# Reading a Nanobody Interface on a Vibrio LysR-Type Regulator

## The surface being covered

The binder covers a patch built mostly from helices, with a short strand and a loop along one side. Part of the patch is greasy, part is polar, and charges of both signs sit among the two. The target is a LysR family transcriptional regulator from Vibrio, one of a large family of bacterial proteins that bind DNA to control genes. The binder is a nanobody that reaches the patch with three loops: CDR1, CDR2 and CDR3.

Everything here is computed, not measured: a structure prediction model supplies the structures, and its rating of the interface is the basis for judging each edit. Whether any of these designs really binds is unknown.

Target sequence: MRKLVPLKSIYAFVAVAESGSMTEAAQILSVSHSAVSQAIKSLESQVYKPLFDRIGRQVQLNADGKKYYRKVAPALEQIVDAKEAL

Starting nanobody: DVQLVESGGGSVQAGGSLRLSCAASGRNVETYVMAWFRQAPGKEREFVVAIRWATGRTSYADSVKGRFTISVDNAKDTVYLQMNSLKPEDTAVYYCAALSGILGKSGSVAYWGLGTQVTVSS

The two are predicted to dock like this:
């Protein structure tokens, strides 16, 4: 049986990757900073790898994070676009 | 922050080809939609082509379909615009742009390059 990553963890990952900031990602998603942080932590535990590095106050994708983003970005774009195609 | 530097502009005769480059630097450049816009003398800046860096998904203005091709080189963090079968109407300053990603505000340009001149003579 495949273990599913919660979709909200994918949204949190993408929001942090695109904004470079946990705080800005929280604003984009209309959730608390701690909710974003916990969603990222949960995701990283499920994939057994850190996905971000912190560089000063900015959050950057590390090598594994870039690999993951390239896999999930087309899927998420299709989910977002599916509503527009109706 | 992201910085965009265009190169490859110049003069060619109608029917010729040029390749423009846009070198991107900064954090997480692959999370952007990269685009080319152009502005001819006396006209408004207009959309030419875009590519979502991470997916390779492209969108072309009707006036350039079949003649222009956009691509990315992840090793060099560079976006290319191959322009074939050039016409005098393609004469413009070409600007590289980085647009917001999947969850960002739709349609807004976050960063502009300085532009590169393309001139197509009859």

Residues are numbered sequentially along each chain, so nanobody positions may differ from antibody numbering schemes. In the starting model, CDR1 lies near the target's strand residues Q60 and L61 and its helix residues K66, Y69 and R70. CDR2 faces Y69, P74 and E77. CDR3 meets V14, A15, E18, A73, L76 and E77. This starting nanobody is the first current lead.

## CDR3 on the greasy helices

Would swapping the current lead for the L103→F mutant improve our predicted hit against the target?

Result: No, it's a lateral change by prediction, and the lead stays as it was. Binder residue L103 packs on target residues V14 and A15, and its backbone hydrogen-bonds to E18. F103 keeps all of this and also reaches Y11, I28, L29 and L76. A larger aromatic side chain can cover more greasy surface, but the contacts don't explain why the extra coverage brings no predicted gain.

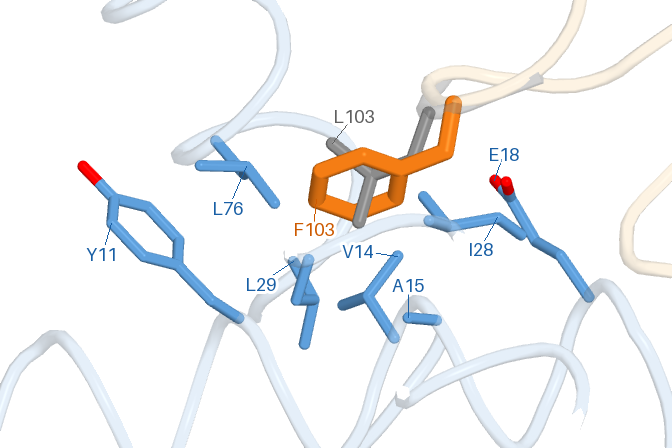
Close-up of L103→F near target residues Y11, V14, I28, L29 and L76, with the old side chain gray, the new one orange and the target blue. These views use one predicted model apiece and draw its polar contacts as dashes; only those that persist from model to model count as bonds in the text.

## CDR1 between strand and helix

Is the E30→Q mutant a poorer predicted binder of the target than the current lead?

Result: No, it is modelled as an equivalent binder, so E30 stays. The binder's E30 packs on the target's K66 and forms a salt bridge with R70. Q30 makes only slight contact with Y69 and R70. Glutamine is polar but uncharged, so it cannot keep the salt bridge. That loss seems to cost little here, and the contacts don't show what offsets it.

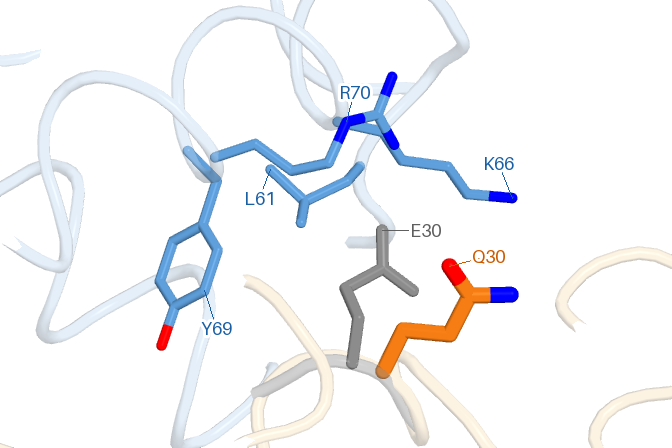
Close-up of E30→Q beside target residues K66, Y69 and R70.

Would N28→L help or hurt the predicted interaction with the target?

Result: Hurt, by prediction, and N28 is kept. The N28 side chain hydrogen-bonds to the target backbone at A17 and L61, and it packs on Q60 and L61. With leucine, the model cannot settle on a reliable placement for the residue. A likely reason is that leucine's side chain has no polar group to replace those hydrogen bonds.

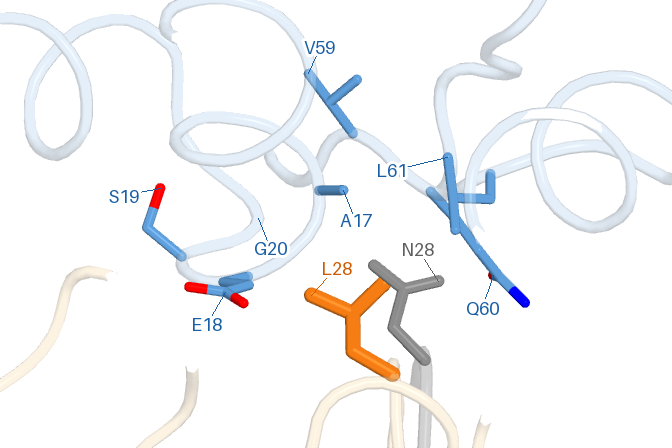
Close-up of N28→L near target residues A17, V59, Q60 and L61.

Would swapping the current lead for the T31→E mutant improve our predicted hit?

Result: No, a predicted setback, and T31 remains. Threonine packs on the target's A17, E18 and Y69. The model gives E31 no dependable position against the target. The probable problem is that glutamate is both larger than threonine and negatively charged, in a spot that already borders the target's own E18.

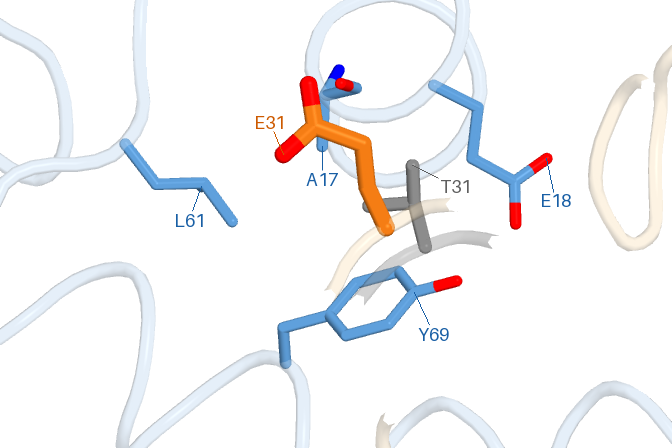
Close-up of T31→E near target residues A17, E18, L61 and Y69.

## CDR2 and CDR3 together

Is the T55→D/I102→V mutant a poorer predicted binder of the target than the current lead?

Result: No, an equivalent binder as computed, and neither edit is carried forward. D55 still packs on P74, as T55 does. V102 keeps the packing of I102 on A73, L76 and E77, along with its backbone hydrogen bond to E18. The unedited L103 also gains contact with Y11. Valine is slightly smaller than isoleucine but just as greasy, which may be why the contacts survive. Because the edits come together, small opposing effects could be hidden.

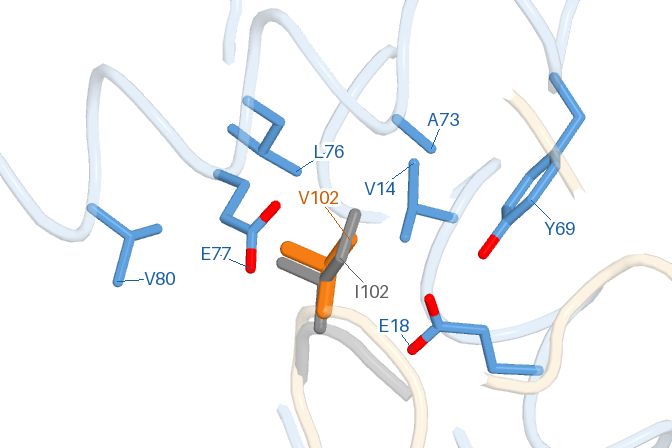
Close-up of the I102→V edit near target residues V14, E18, A73, L76 and E77.

## CDR1 at the strand, CDR3 at the helix

Would R27→T help or hurt the predicted interaction with the target?

Result: Help, by prediction, and T27 becomes part of the new current lead. The R27 side chain hydrogen-bonds to the backbone of S19 and packs on G20 and Q60. T27 gives up the S19 and G20 contacts, hydrogen-bonds to Q58 instead, and packs on Q58 and Q60. Its neighbour N28 also gains packing on A17. A short, uncharged polar side chain plausibly suits a strand lined with glutamines.

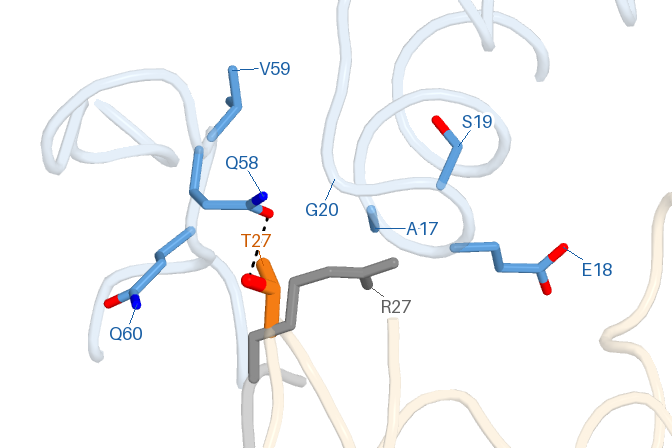
Close-up of R27→T near target residues S19, G20, Q58 and Q60.

Would swapping the current lead for the G101→Y/L103→F mutant improve our predicted hit against the target?

Result: Yes, a large predicted improvement, and both edits join the new lead. G101 merely grazes E18, whereas Y101 packs on Y69, A73 and E77 and hydrogen-bonds to E77. F103 keeps L103's contacts and adds Y11, I28 and L29. Between them, I102 gains packing on V14 and E18. Glycine has no side chain, so tyrosine adds an aromatic ring and a hydroxyl where there was neither. L103→F alone was predicted neutral on an earlier lead, which points toward Y101 or the pairing, but this mutant doesn't separate them.

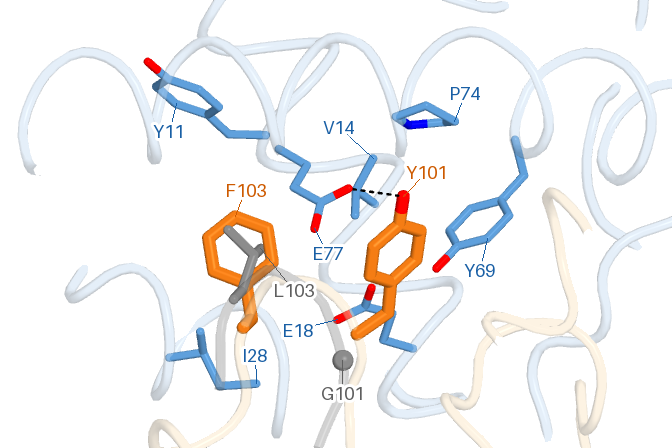
Close-up of G101→Y and L103→F near target residues Y11, V14, I28, Y69 and E77.

## The CDR1 and CDR2 edges

Is the T27→D/T55→I mutant a poorer predicted binder of the target than the current lead?

Result: Yes, a poorer binder by prediction, and the lead keeps both threonines. D27 hydrogen-bonds to Q60 and packs on it, but loses T27's hydrogen bond and packing at Q58. I55 still packs on P74, as T55 does. The visible loss is therefore at position 27, though that doesn't clear isoleucine of blame, since the edits were made together.

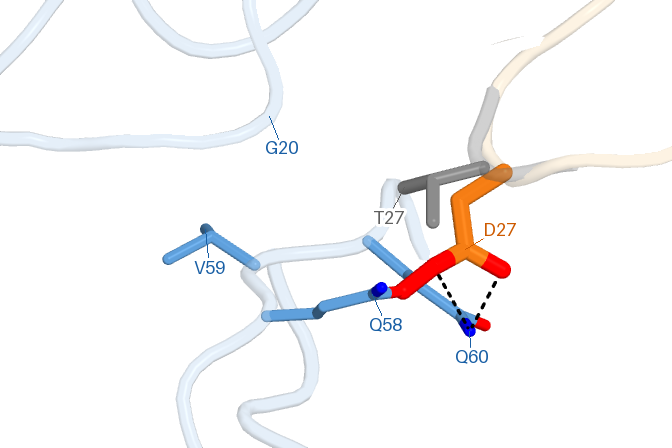
Close-up of the T27→D edit near target residues G20, Q58, V59 and Q60.

Would A54→D help or hurt the predicted interaction with the target?

Result: Hurt, and the predicted loss is large, so A54 stays. The small alanine packs on Y69. D54 leaves Y69 and only skims R70, A73 and P74, with no salt bridge to R70 in the model. In CDR3, Y101 loses its packing on Y69, and I102 loses A73. A likely reason is that a charged side chain is a poor substitute for a small nonpolar one against an aromatic ring.

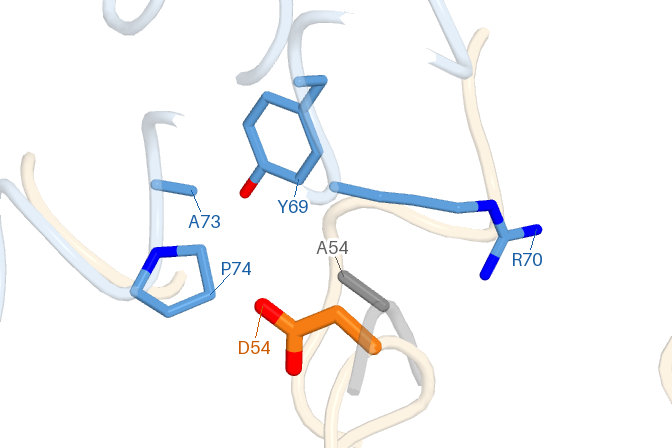
Close-up of A54→D near target residues Y69, R70, A73 and P74.

Would swapping the current lead for the Y32→S mutant improve our predicted hit?

Result: No, a predicted setback, and Y32 is retained. Y32 has only a light touch on E18, and S32 has no lasting contact at all. The larger changes are in its neighbours. T27 loses Q58, and N28 loses its hydrogen bond to the A17 backbone. Meanwhile E30 gains a salt bridge with R70, S100 packs on E18, and Y101 packs on P74. One inference is that the bulky tyrosine matters mostly by supporting the binder's own loops.

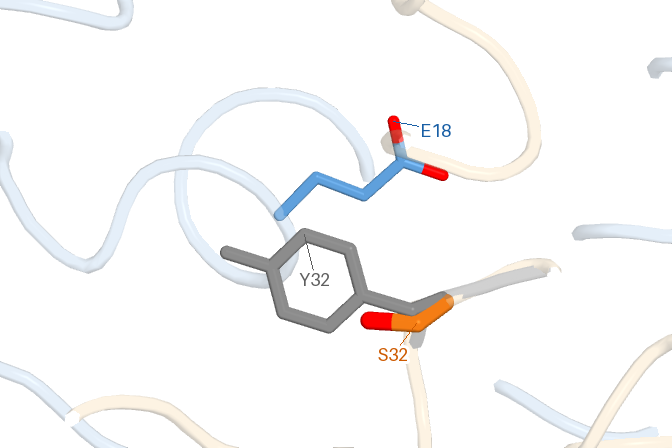
Close-up of Y32→S beside target residue E18.

Is the T27→S/N28→S mutant a poorer predicted binder of the target than the current lead?

Result: Yes, a poorer binder as modelled, and neither serine is adopted. S27 packs on Q60 but loses both the hydrogen bond and the packing at Q58. N28's side chain hydrogen-bonds to the backbone of A17, V59 and L61, while S28 only brushes Q60 and L61. T31 also loses its backbone hydrogen bond to Y69. Serine is shorter than asparagine and may not reach the same partners, but the share of each edit remains unknown.

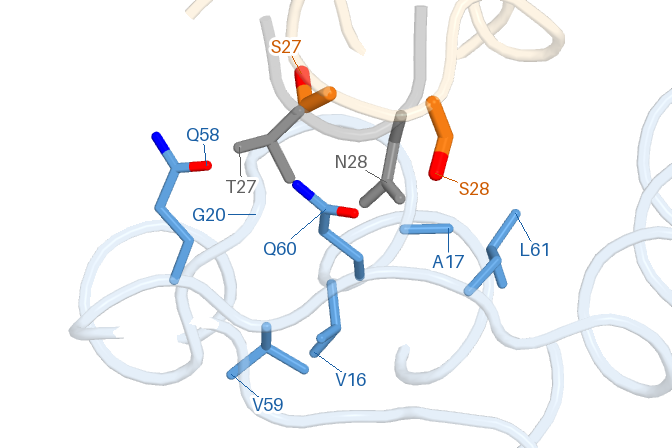
Close-up of T27→S and N28→S near target residues A17, Q58, V59, Q60 and L61.

## CDR3 and its neighbour in CDR1

Would Y101→P help or hurt the predicted interaction with the target?

Result: Hurt, with a large predicted loss, so Y101 stays. Tyrosine packs on Y69, A73 and E77 and hydrogen-bonds to E77. P101 gives all that up and packs on E18 instead. Nearby, I102 loses its backbone hydrogen bond to E18 and its packing there, and E30 loses its salt bridge with K66. A new hydrogen bond from R52 to Y69 doesn't make up for this. Proline has neither the aromatic ring nor the hydroxyl, which probably accounts for much of the loss.

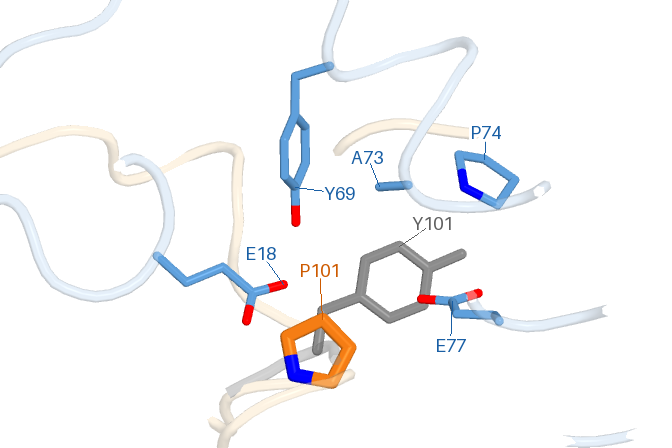
Close-up of Y101→P near target residues E18, Y69, A73, P74 and E77.

Would swapping the current lead for the Y32→G mutant improve our predicted hit against the target?

Result: No, a large predicted setback, and Y32 stays again. G32 gains a backbone hydrogen bond to Y69, A54 gains packing on P74, and S100 gains a hydrogen bond to E18. Against that, E30 loses its packing and salt bridge at K66, and T31 loses its packing on A17. As with serine, the likely cost is the missing bulk of tyrosine within the binder, because Y32 itself hardly meets the target.

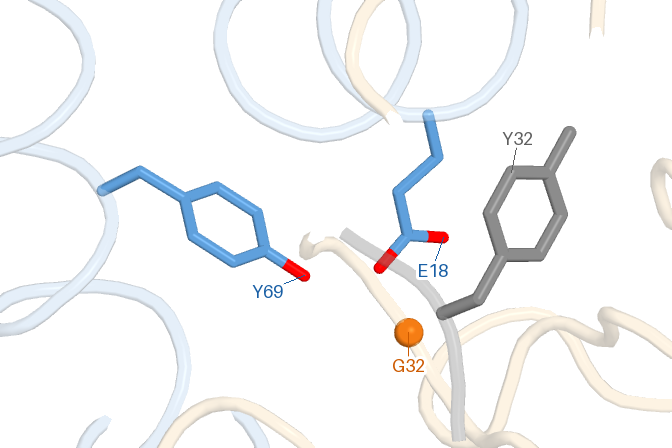
Close-up of Y32→G near target residues E18 and Y69.

Is the I102→R mutant a poorer predicted binder of the target than the current lead?

Result: Yes, a far poorer binder by prediction, and I102 is kept. Isoleucine packs on V14, E18, A73, L76 and E77, and its backbone hydrogen-bonds to E18. The R102 side chain hydrogen-bonds to the E18 backbone, packs on E18 and S19, and forms a salt bridge with E24. R52 and R57 also gain salt bridges, to E18 and D81. Yet the greasy contacts with V14, A73 and L76 are gone, and Y101 loses Y69. The likely lesson is that a charged side chain doesn't suit this greasy spot, even when it finds a partner of opposite charge.

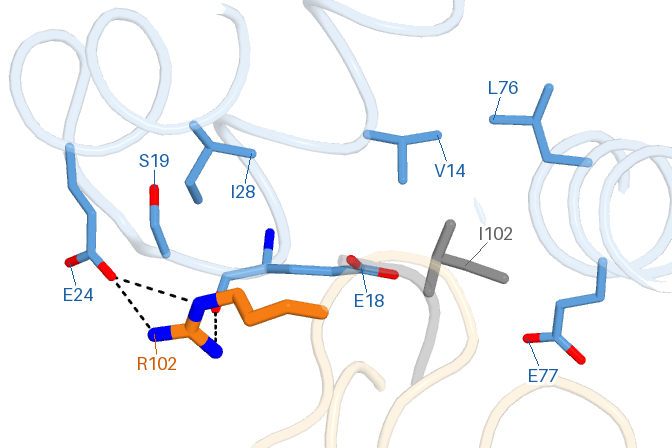
Close-up of I102→R near target residues V14, E18, E24, L76 and E77.

## The CDR2 rim and the centre of CDR1

Would R52→P/T55→I help or hurt the predicted interaction with the target?

Result: Hurt, by prediction, and the lead keeps R52 and T55. R52 forms a salt bridge with E77, while P52 has no lasting contact with the target. I55 packs on P74 just as T55 does. Proline carries no charge to pair with E77, so the loss at position 52 is the plainest explanation. Still, the two edits were not tested apart.

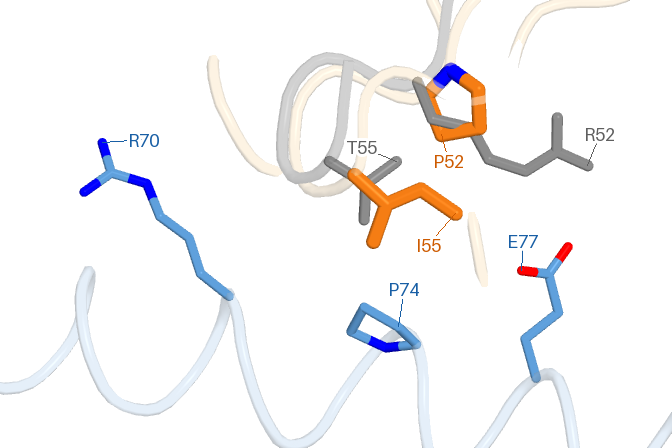
Close-up of R52→P and T55→I near target residues R70, P74 and E77.

Would swapping the current lead for the T31→M mutant improve our predicted hit?

Result: No, a large predicted setback, and T31 stays. Threonine packs on A17, E18 and Y69, and its backbone hydrogen-bonds to Y69. The model cannot place M31 with any confidence. Methionine is uncharged, so charge alone cannot explain why both it and glutamate do badly here. Both are larger than threonine, which makes size the likelier common cause.

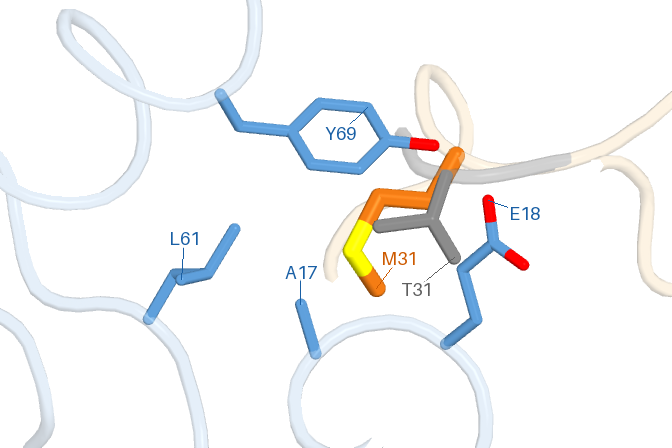
Close-up of T31→M near target residues A17, E18, L61 and Y69.

Is the E30→Q mutant, now made on the current lead, a poorer predicted binder of the target?

Result: No, it is a better binder by prediction, and Q30 is carried forward. In this lead, E30 packs on K66 and forms its salt bridge there, not with R70 as in the starting model. Q30 gives up K66 and hydrogen-bonds to R70. On the starting design, the same edit made only slight contact with R70 and was predicted neutral, so its value seems to depend on the surrounding interface. The contacts don't explain why one hydrogen bond should outdo a salt bridge.

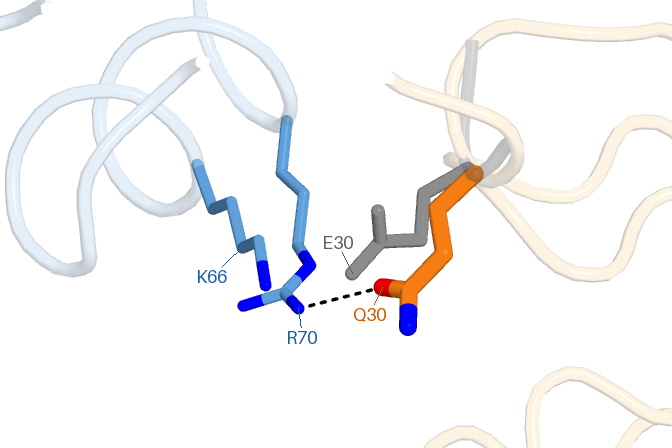
Close-up of E30→Q near target residues K66 and R70.

## The final lead

The last mutant is the overall best, and it is predicted to be far better than the starting nanobody. It carries R27→T, E30→Q, G101→Y and L103→F.

Final nanobody: DVQLVESGGGSVQAGGSLRLSCAASGTNVQTYVMAWFRQAPGKEREFVVAIRWATGRTSYADSVKGRFTISVDNAKDTVYLQMNSLKPEDTAVYYCAALSYIFGKSGSVAYWGLGTQVTVSS

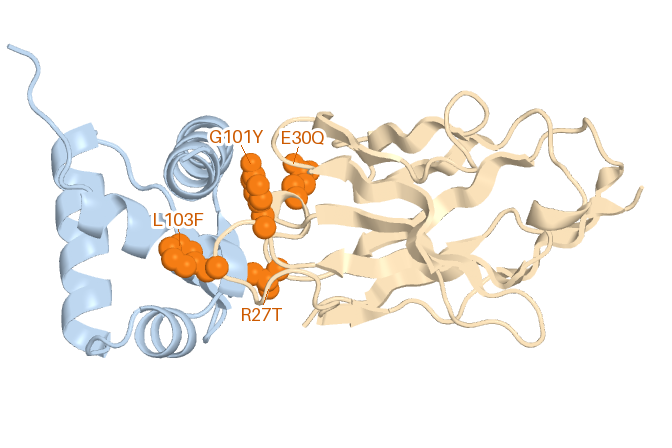
The whole final complex, with the target pale blue, the binder pale orange, and the side chains that differ from the start shown as orange spheres.

## What this target wants from a binder

The predictions favor a greasy, aromatic CDR3. Position 102 needs a nonpolar side chain against V14, A73 and L76: isoleucine serves well, valine looks tolerable from one paired test, and arginine is best avoided. Tyrosine is favored at 101, where it meets Y69, A73 and E77, and proline is not. Phenylalanine at 103 covers Y11, V14, A15, I28 and L29, though its own share of the gain is unproven.

In CDR1, the predictions favor compact, polar side chains that fit closely. Asparagine at 28 reaches the target backbone, which leucine cannot do. Threonine at 31 should not give way to larger glutamate or methionine. Threonine at 27 is preferred to arginine, while aspartate and serine were tried there only alongside other edits. Glutamine at 30 helps in the improved lead but not in the starting one. Tyrosine at 32 is worth keeping although it barely meets the target.

In CDR2, a small nonpolar residue at 54 suits Y69, and aspartate does not. Arginine at 52 pairs with E77 and is probably worth keeping. Position 55 touches P74 whichever residue is there, and its preference remains unsettled.